Target, a DUF3906 domain-containing protein from Bacillota: MQWQEVRSIYPDQYVLLEILDSHTEDNIQFVDEVALVRAIQDPDEATKELLKCKNNNIVYHTGQEKISIELRKKPLYRSR

Starting antibody Fv: VH: QVQLQQSGAELVRPGTSVKVSCKASGYTFTHYSIEWIKQRPGQGLEWIGVINPADDSTNYNEKFRVKATLTADKSSSTAYMQLSSLTSDDSAVYFCARRDFAYWGQGTLVTVSA VL: DIVMTQAAPSVPVTPGESVSISCRSSKSLVDLFGFIWLFWFLQRPGQSPQVLIYRASNRHSGVPDRFSGSGSGTAFTLRISRVEAEDVGVYYCMQGLTGPRTFGSGTRLEIK

Here is the predicted structure of the unmutated complex.
Amino acid sequence: MQWQEVRSIYPDQYVLLEILDSHTEDNIQFVDEVALVRAIQDPDEATKELLKCKNNNIVYHTGQEKISIELRKKPLYRSR
Amino acid sequence: QVQLQQSGAELVRPGTSVKVSCKASGYTFTHYSIEWIKQRPGQGLEWIGVINPADDSTNYNEKFRVKATLTADKSSSTAYMQLSSLTSDDSAVYFCARRDFAYWGQGTLVTVSA
Amino acid sequence: DIVMTQAAPSVPVTPGESVSISCRSSKSLVDLFGFIWLFWFLQRPGQSPQVLIYRASNRHSGVPDRFSGSGSGTAFTLRISRVEAEDVGVYYCMQGLTGPRTFGSGTRLEIK
């Protein structure tokens, strides 16, 4: 389903998602399609769920118009 | 026009049970969890618990875990709270509210009297 | 459980003046994503609570702009400018970060 569909169904709350389709521009992953795993009732639970996420799962807030994920930067510590 | 309409006042005896209803209209019932809140006369607000009608999952305030049972009926867009083993401490107004707290039921007065 | 404290049980005000109502939490209400899970409600006599402010500073639709919320972490303020007679009632803060959701004890706004 599209992100905007999820936002319409579950407004103003955290959701656990599986990323089904995405594209990358300038080191930022933009998520295009998702599967809704579940809505998350408490924000504290959302934090705990995010820390457990593996593979293509993410936690996001439906107040956000787009899902964008900054891809990991190179470690600055090695360039001392 | 989102509305939460609660069942009417209850006068009940100690040791019995009561079931309060909260009928939702004006939105898709399964899109929002229903929260339940207790208020004794002239007192503050106490959270009882929440039910998600999409999957019937619940979370309770430990204080009410044995006292209250939350259910939902998707076909009638109605959430229910059952209070068991009633005592005078259970005399209160009980509210349902949508998860965003933007919409509240009108309250249901429960009076436990011998 | 997160304890919510409203130290003032009542606040007297003259119509047209401004007033602030304070609320403190025993733990930070900021989540990992930066959202602040603090709500303000008004309960008028004989009525259900109505939401004024969600996520610390966002006015709910239809709430006059003379109501504003501020604060982060553990300390929060509801400001009411140009108080009107219709503003009389009890103001509650609530945390929505974790279960059980918990309320402050309320602050009554009184016209003097």

The site has two main stretches. One runs from helical S8 and I9 through a loop, Y10 to Q13, into strand residue Y14. The other leads from loop residues Q41 and D42 into a helix bearing P43, D44, T47 and L50. Initially, the heavy chain meets I9, P11 and Q13, while the light chain covers Y14 and the second stretch and pairs with D12.

Numbering is sequential along each chain, and antibody residues are marked heavy-chain or light-chain. All structures and binding effects here are inferred by computation, not observed in experiments.

## Candidate 1: four mutations across both chains

Heavy-chain H31K and A54Y come with light-chain V30E and G96S. In heavy-chain CDR-H1, H31 lies against target I9 and hydrogen-bonds to its backbone. Heavy-chain A54 and light-chain V30 have no consistent contact, and light-chain G96 grazes P43.

This candidate ranks far higher and becomes the incumbent. Heavy-chain K31 rests on P11, Y54 covers I9 and Y10, and N52 gains a hydrogen bond to Y10. Light-chain E30 and S96 make little or no contact, F35 loses its packing, and R55 loses its salt bridge to D12. The new aromatic surface is a plausible source of the gain, but the four effects are inseparable.

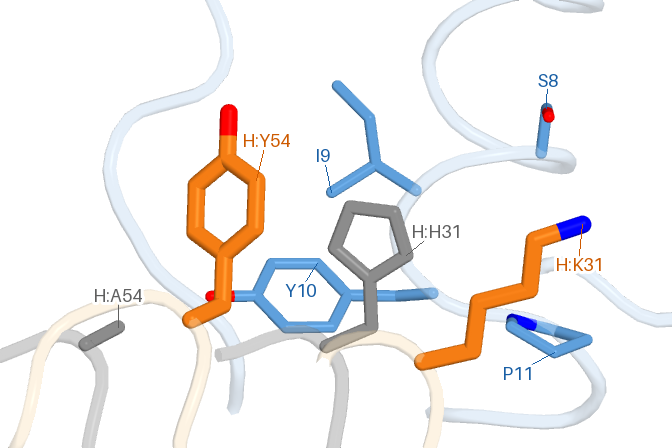
Heavy-chain H31K and A54Y beside target S8 to P11, with old side chains gray, new ones orange and target residues blue. Each close-up shows one of several predicted models, with close polar atoms joined by dashes; the description keeps to bonds found in a majority of the models.

## Candidate 2: light-chain R101K

In the incumbent, this CDR-L3 arginine only brushes target Q41 and D42. Lysine is predicted to diminish binding.

It does form a salt bridge with D42, so the contacts leave the loss unexplained. Arginine's broader head, with more hydrogen-bond donors, may suit this loop better.

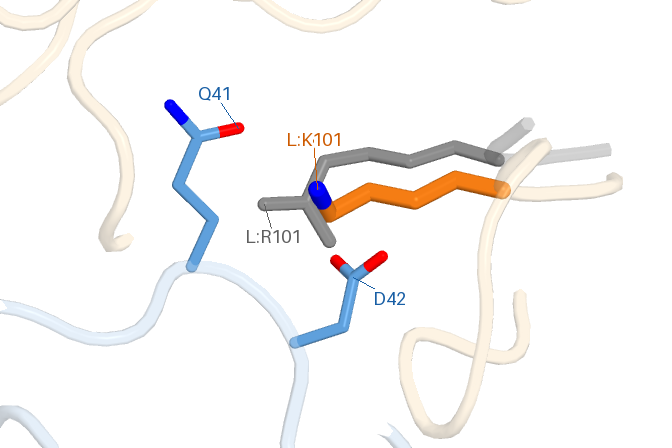
Light-chain R101K near target Q41 and D42.

## Candidate 3: heavy-chain K31F with light-chain D31S, L32T and L97I

Heavy-chain K31 contacts target P11. Light-chain D31 hydrogen-bonds to Y14 and touches P43, L32 lies on T47 and Y77, and L97 covers P43 and D44, bonding backbone to backbone with D44.

The combination ranks far lower, and no reliable bound arrangement emerges. Shortening the two CDR-L1 side chains could remove polar and nonpolar support together, though no single mutation can be blamed.

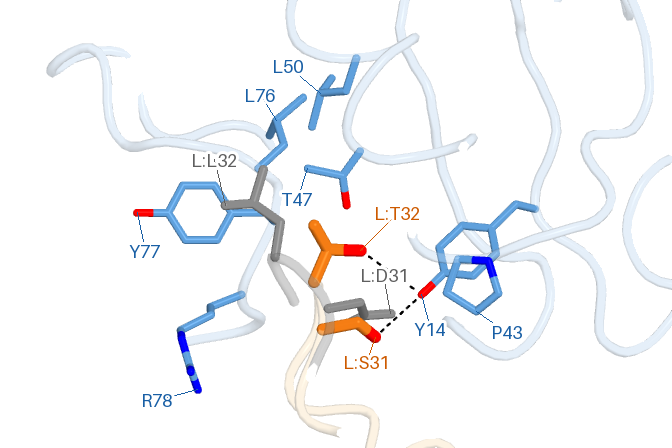
Light-chain L32T and D31S with target residues including Y14, P43, T47 and Y77.

## Candidate 4: heavy-chain Y54K

The CDR-H2 tyrosine lies across target I9 and Y10. With lysine there, the design is expected to be a weaker binder.

Lysine reaches the same residues, but heavy-chain N52 loses its hydrogen bond to Y10. A flat ring probably covers this hydrophobic patch better than a flexible, charged chain.

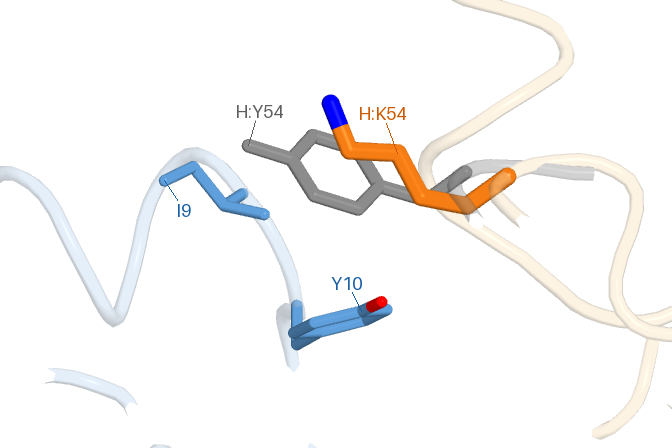
Heavy-chain Y54K beside target I9 and Y10.

## Candidate 5: heavy-chain T30M

This CDR-H1 threonine makes only glancing contact with target I9. Methionine is predicted to destabilize the complex considerably.

It finds no lasting partner, and the bond from heavy-chain N52 to Y10 disappears despite extra light-chain packing. The contacts hardly explain so large a loss; threonine may help shape its own loop.

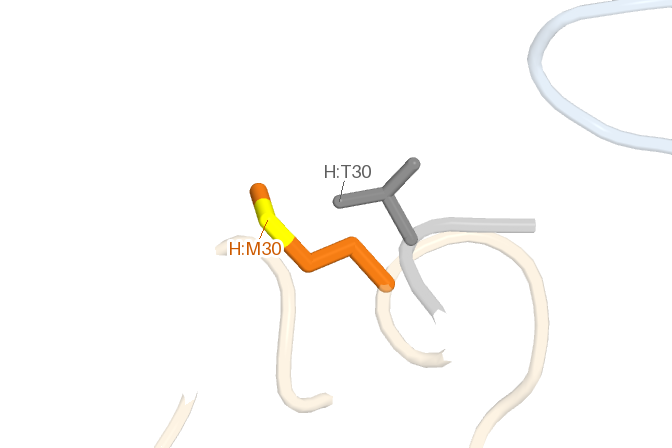
Heavy-chain T30M, with no target residue close enough to be drawn.

## Candidate 6: heavy-chain R99I

From CDR-H3, R99 hydrogen-bonds to the backbone of target P11 and D12, and both bonds to and leans on Q13. Isoleucine ranks far lower.

The complex can no longer be modelled with confidence. A short hydrocarbon side chain cannot donate hydrogen bonds, which likely leaves this target loop without its anchor.

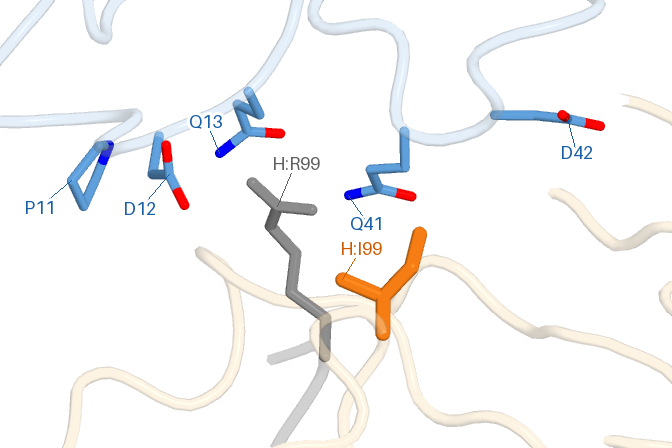
Heavy-chain R99I with target P11, D12, Q13, Q41 and D42.

## Candidate 7: heavy-chain N52L with light-chain F33P

Heavy-chain N52 touches and hydrogen-bonds to target Y10, while light-chain F33 sits against Y14 and L50. The pair is predicted to impair binding severely.

No dependable binding geometry results. Leucine gives up the polar contact, and proline removes an aromatic ring while constraining CDR-L1, so either could be responsible.

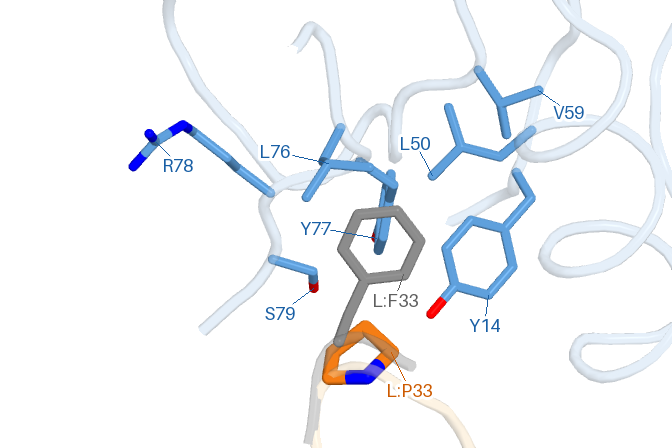
Light-chain F33P with target residues including Y14, L50 and V59.

## Candidate 8: heavy-chain Y32S

This CDR-H1 tyrosine rests on target P11. The serine variant ranks lower.

Serine makes no consistent contact. Heavy-chain R99 trades its bond to the D12 backbone for bonds to Q41, while heavy-chain V50 and N52 lose interactions. Aromatic rings stack well on proline, and this one may also hold its neighbours in position.

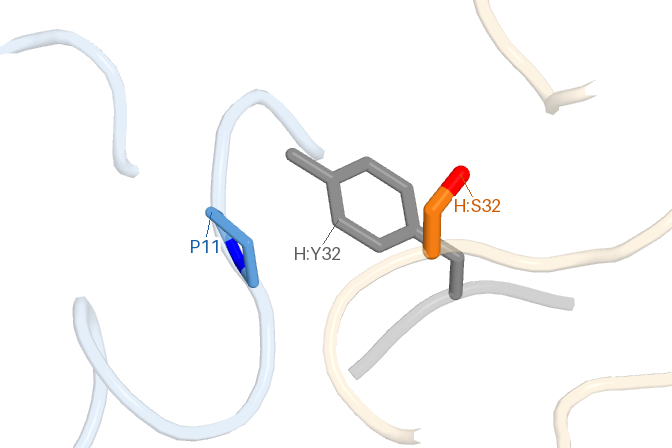
Heavy-chain Y32S next to target P11.

## Candidate 9: heavy-chain Y32F with light-chain L32Q

Heavy-chain Y32 covers target P11, and light-chain L32 touches T47 and Y77. A much weaker binder is expected from this pair.

Phenylalanine keeps P11, but glutamine retains only T47. Hydrogen bonds from heavy-chain N52 to Y10 and R99 to Q13 also go. The missing hydroxyl, the polar replacement for leucine, or both may account for the decline.

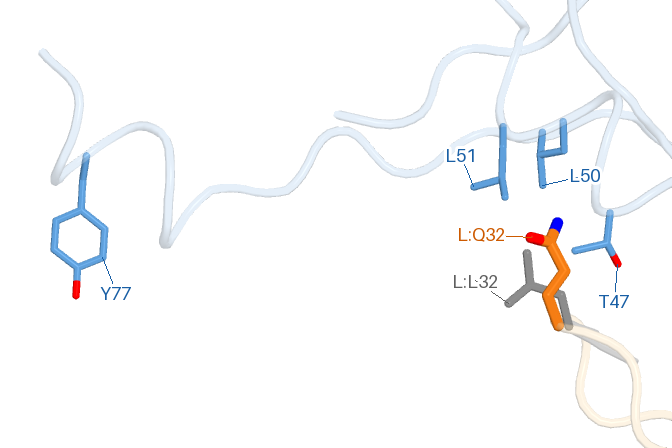
Light-chain L32Q among target T47, L50, L51 and Y77.

## Candidate 10: heavy-chain Y32M with light-chain L32S

The same residues change, again the partners of target P11 and of T47 and Y77. These mutations are predicted to diminish binding sharply.

Methionine slips off P11. Serine hydrogen-bonds to T47 but misses Y77, and the same bonds to Y10 and Q13 vanish. A new polar contact apparently cannot repay those losses.

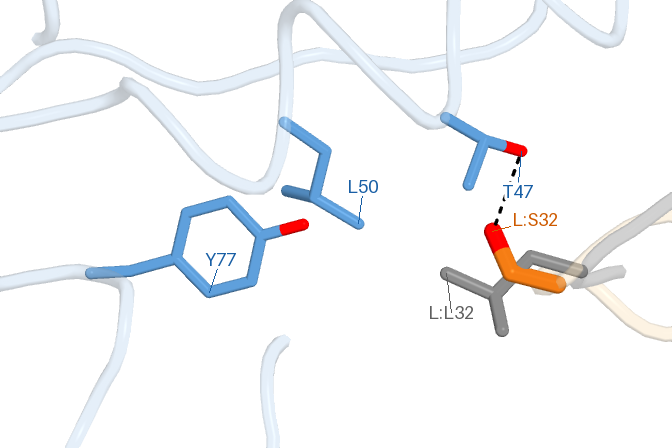
Light-chain L32S near target T47, L50 and Y77.

## Candidate 11: heavy-chain K31H with light-chain W37Q

Heavy-chain K31, on target P11, reverts to histidine, and light-chain W37, on P43, becomes glutamine. This candidate ranks far below the incumbent.

Histidine contacts S8 and I9, bonding to the S8 backbone, and glutamine still reaches P43. Light-chain R55 recovers its salt bridge to D12, while heavy-chain N52 loses its Y10 bond. Removing tryptophan's broad ring may be costly, but the reversion could contribute too.

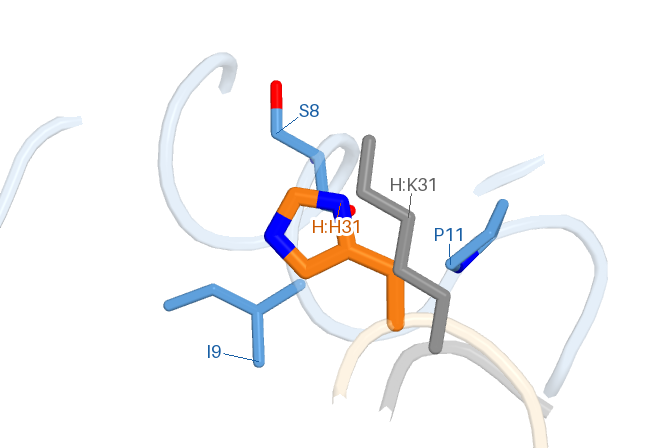
Heavy-chain K31H beside target S8, I9 and P11.

## Candidate 12: light-chain F33E

This CDR-L1 phenylalanine nestles against target Y14 and L50. Glutamate is predicted to destabilize the complex substantially.

It only skims Y14 and loses L50, and the heavy-chain N52 bond to Y10 is again absent. A charged carboxylate is probably a poor substitute for a ring on this nonpolar surface.

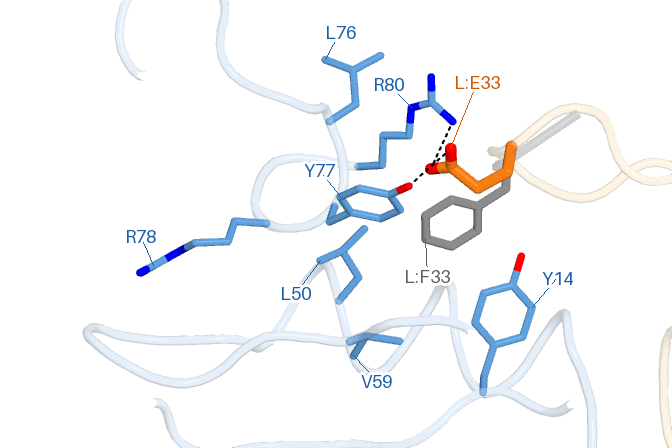
Light-chain F33E with target residues including Y14, L50 and V59.

## Candidate 13: heavy-chain V50L

In CDR-H2, V50 rests against target Q41. Leucine is predicted to improve binding, and this candidate becomes the incumbent.

The contact partners are unchanged, so they offer no direct explanation. The extra carbon may simply fill the space beside Q41 more snugly.

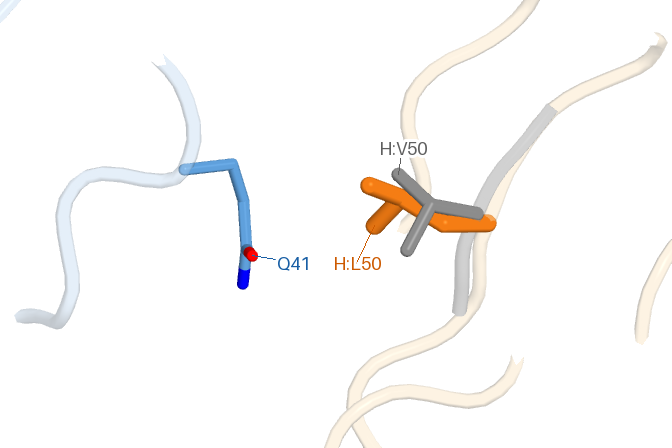
Heavy-chain V50L beside target Q41.

## Candidate 14: heavy-chain N52D with light-chain T98A

Heavy-chain N52 touches and hydrogen-bonds to target Y10; light-chain T98 lies against D44. Together the mutations are predicted to boost binding, and both carry into the new incumbent.

Aspartate keeps Y10 and adds a hydrogen bond to Q41, while light-chain R101 gains one to the Q41 backbone. Alanine scarcely reaches D42 and D44, and light-chain K27 loses a salt bridge to D44. A carboxylate bridging both target stretches is an attractive explanation, although neither mutation is tested alone.

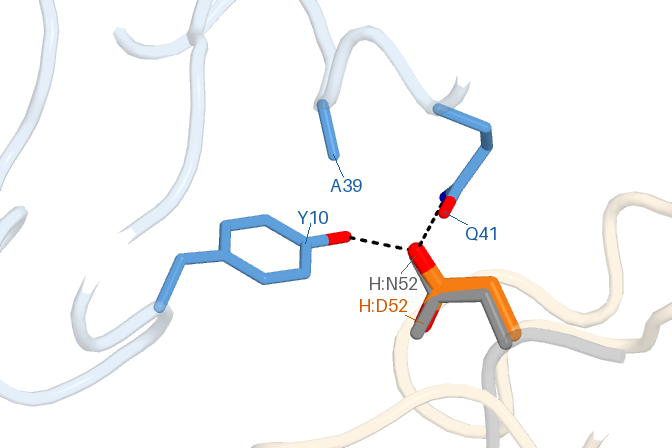
Heavy-chain N52D with target Y10, A39 and Q41.

## Candidate 15: light-chain L97I and A98S

In CDR-L3, L97 covers target P43 and D44 and shares a backbone hydrogen bond with D44, while A98 makes only marginal contact. This candidate ranks about level, so the incumbent stays.

Isoleucine preserves leucine's contacts, as expected for a similar side chain and an unchanged backbone. Serine adds a hydrogen bond to D44, perhaps worth little because water competes for it.

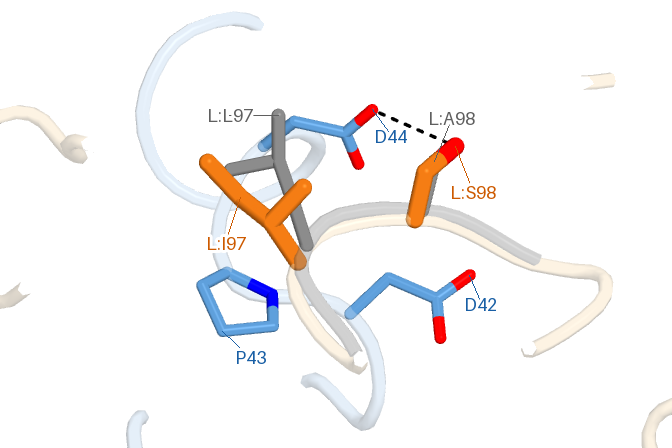
Light-chain L97I and A98S beside target D42, P43 and D44.

## What this target wants from a binder

The best design is candidate 14, carrying heavy-chain H31K, V50L, N52D and A54Y with light-chain V30E, G96S and T98A. It ranks far higher than the start, and its interface is modelled with confidence.

Final sequences: VH: QVQLQQSGAELVRPGTSVKVSCKASGYTFTKYSIEWIKQRPGQGLEWIGLIDPYDDSTNYNEKFRVKATLTADKSSSTAYMQLSSLTSDDSAVYFCARRDFAYWGQGTLVTVSA VL: DIVMTQAAPSVPVTPGESVSISCRSSKSLEDLFGFIWLFWFLQRPGQSPQVLIYRASNRHSGVPDRFSGSGSGTAFTLRISRVEAEDVGVYYCMQSLAGPRTFGSGTRLEIK

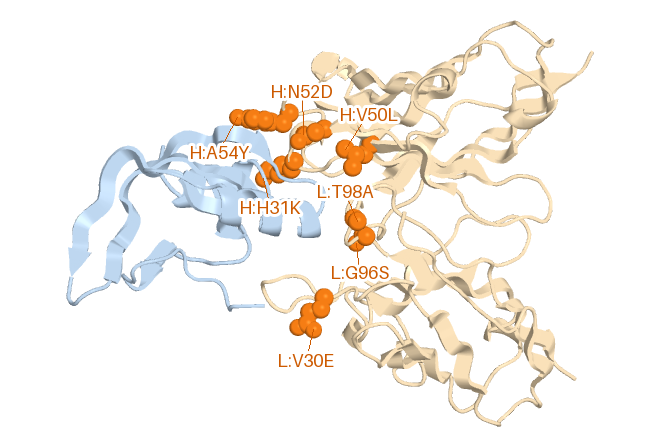
The final complex, with the target pale blue, the binder pale orange and side chains that differ from the start as orange spheres.

On the heavy chain, the predictions favor tyrosines at 32 and 54 to cover target P11, I9 and Y10, and arginine at 99 to bond along P11 to Q13. Leucine suits position 50 beside Q41, and threonine is worth keeping at 30. Aspartate at 52, bridging Y10 and Q41, and lysine at 31 are favored only as parts of combinations.

On the light chain, they favor phenylalanine at 33 against Y14 and L50, and arginine at 101 beside Q41 and D42. Less directly, they support keeping D31 on Y14, L32 on T47 and W37 on P43. Light-chain L97 and G99 hold the target through backbone hydrogen bonds, and positions 97 and 98 appear to tolerate conservative changes.

The predictions disfavor replacing the interface rings with small or charged side chains, or removing the polar head of heavy-chain R99. An extra salt bridge or hydrogen bond does not by itself promise a higher rank.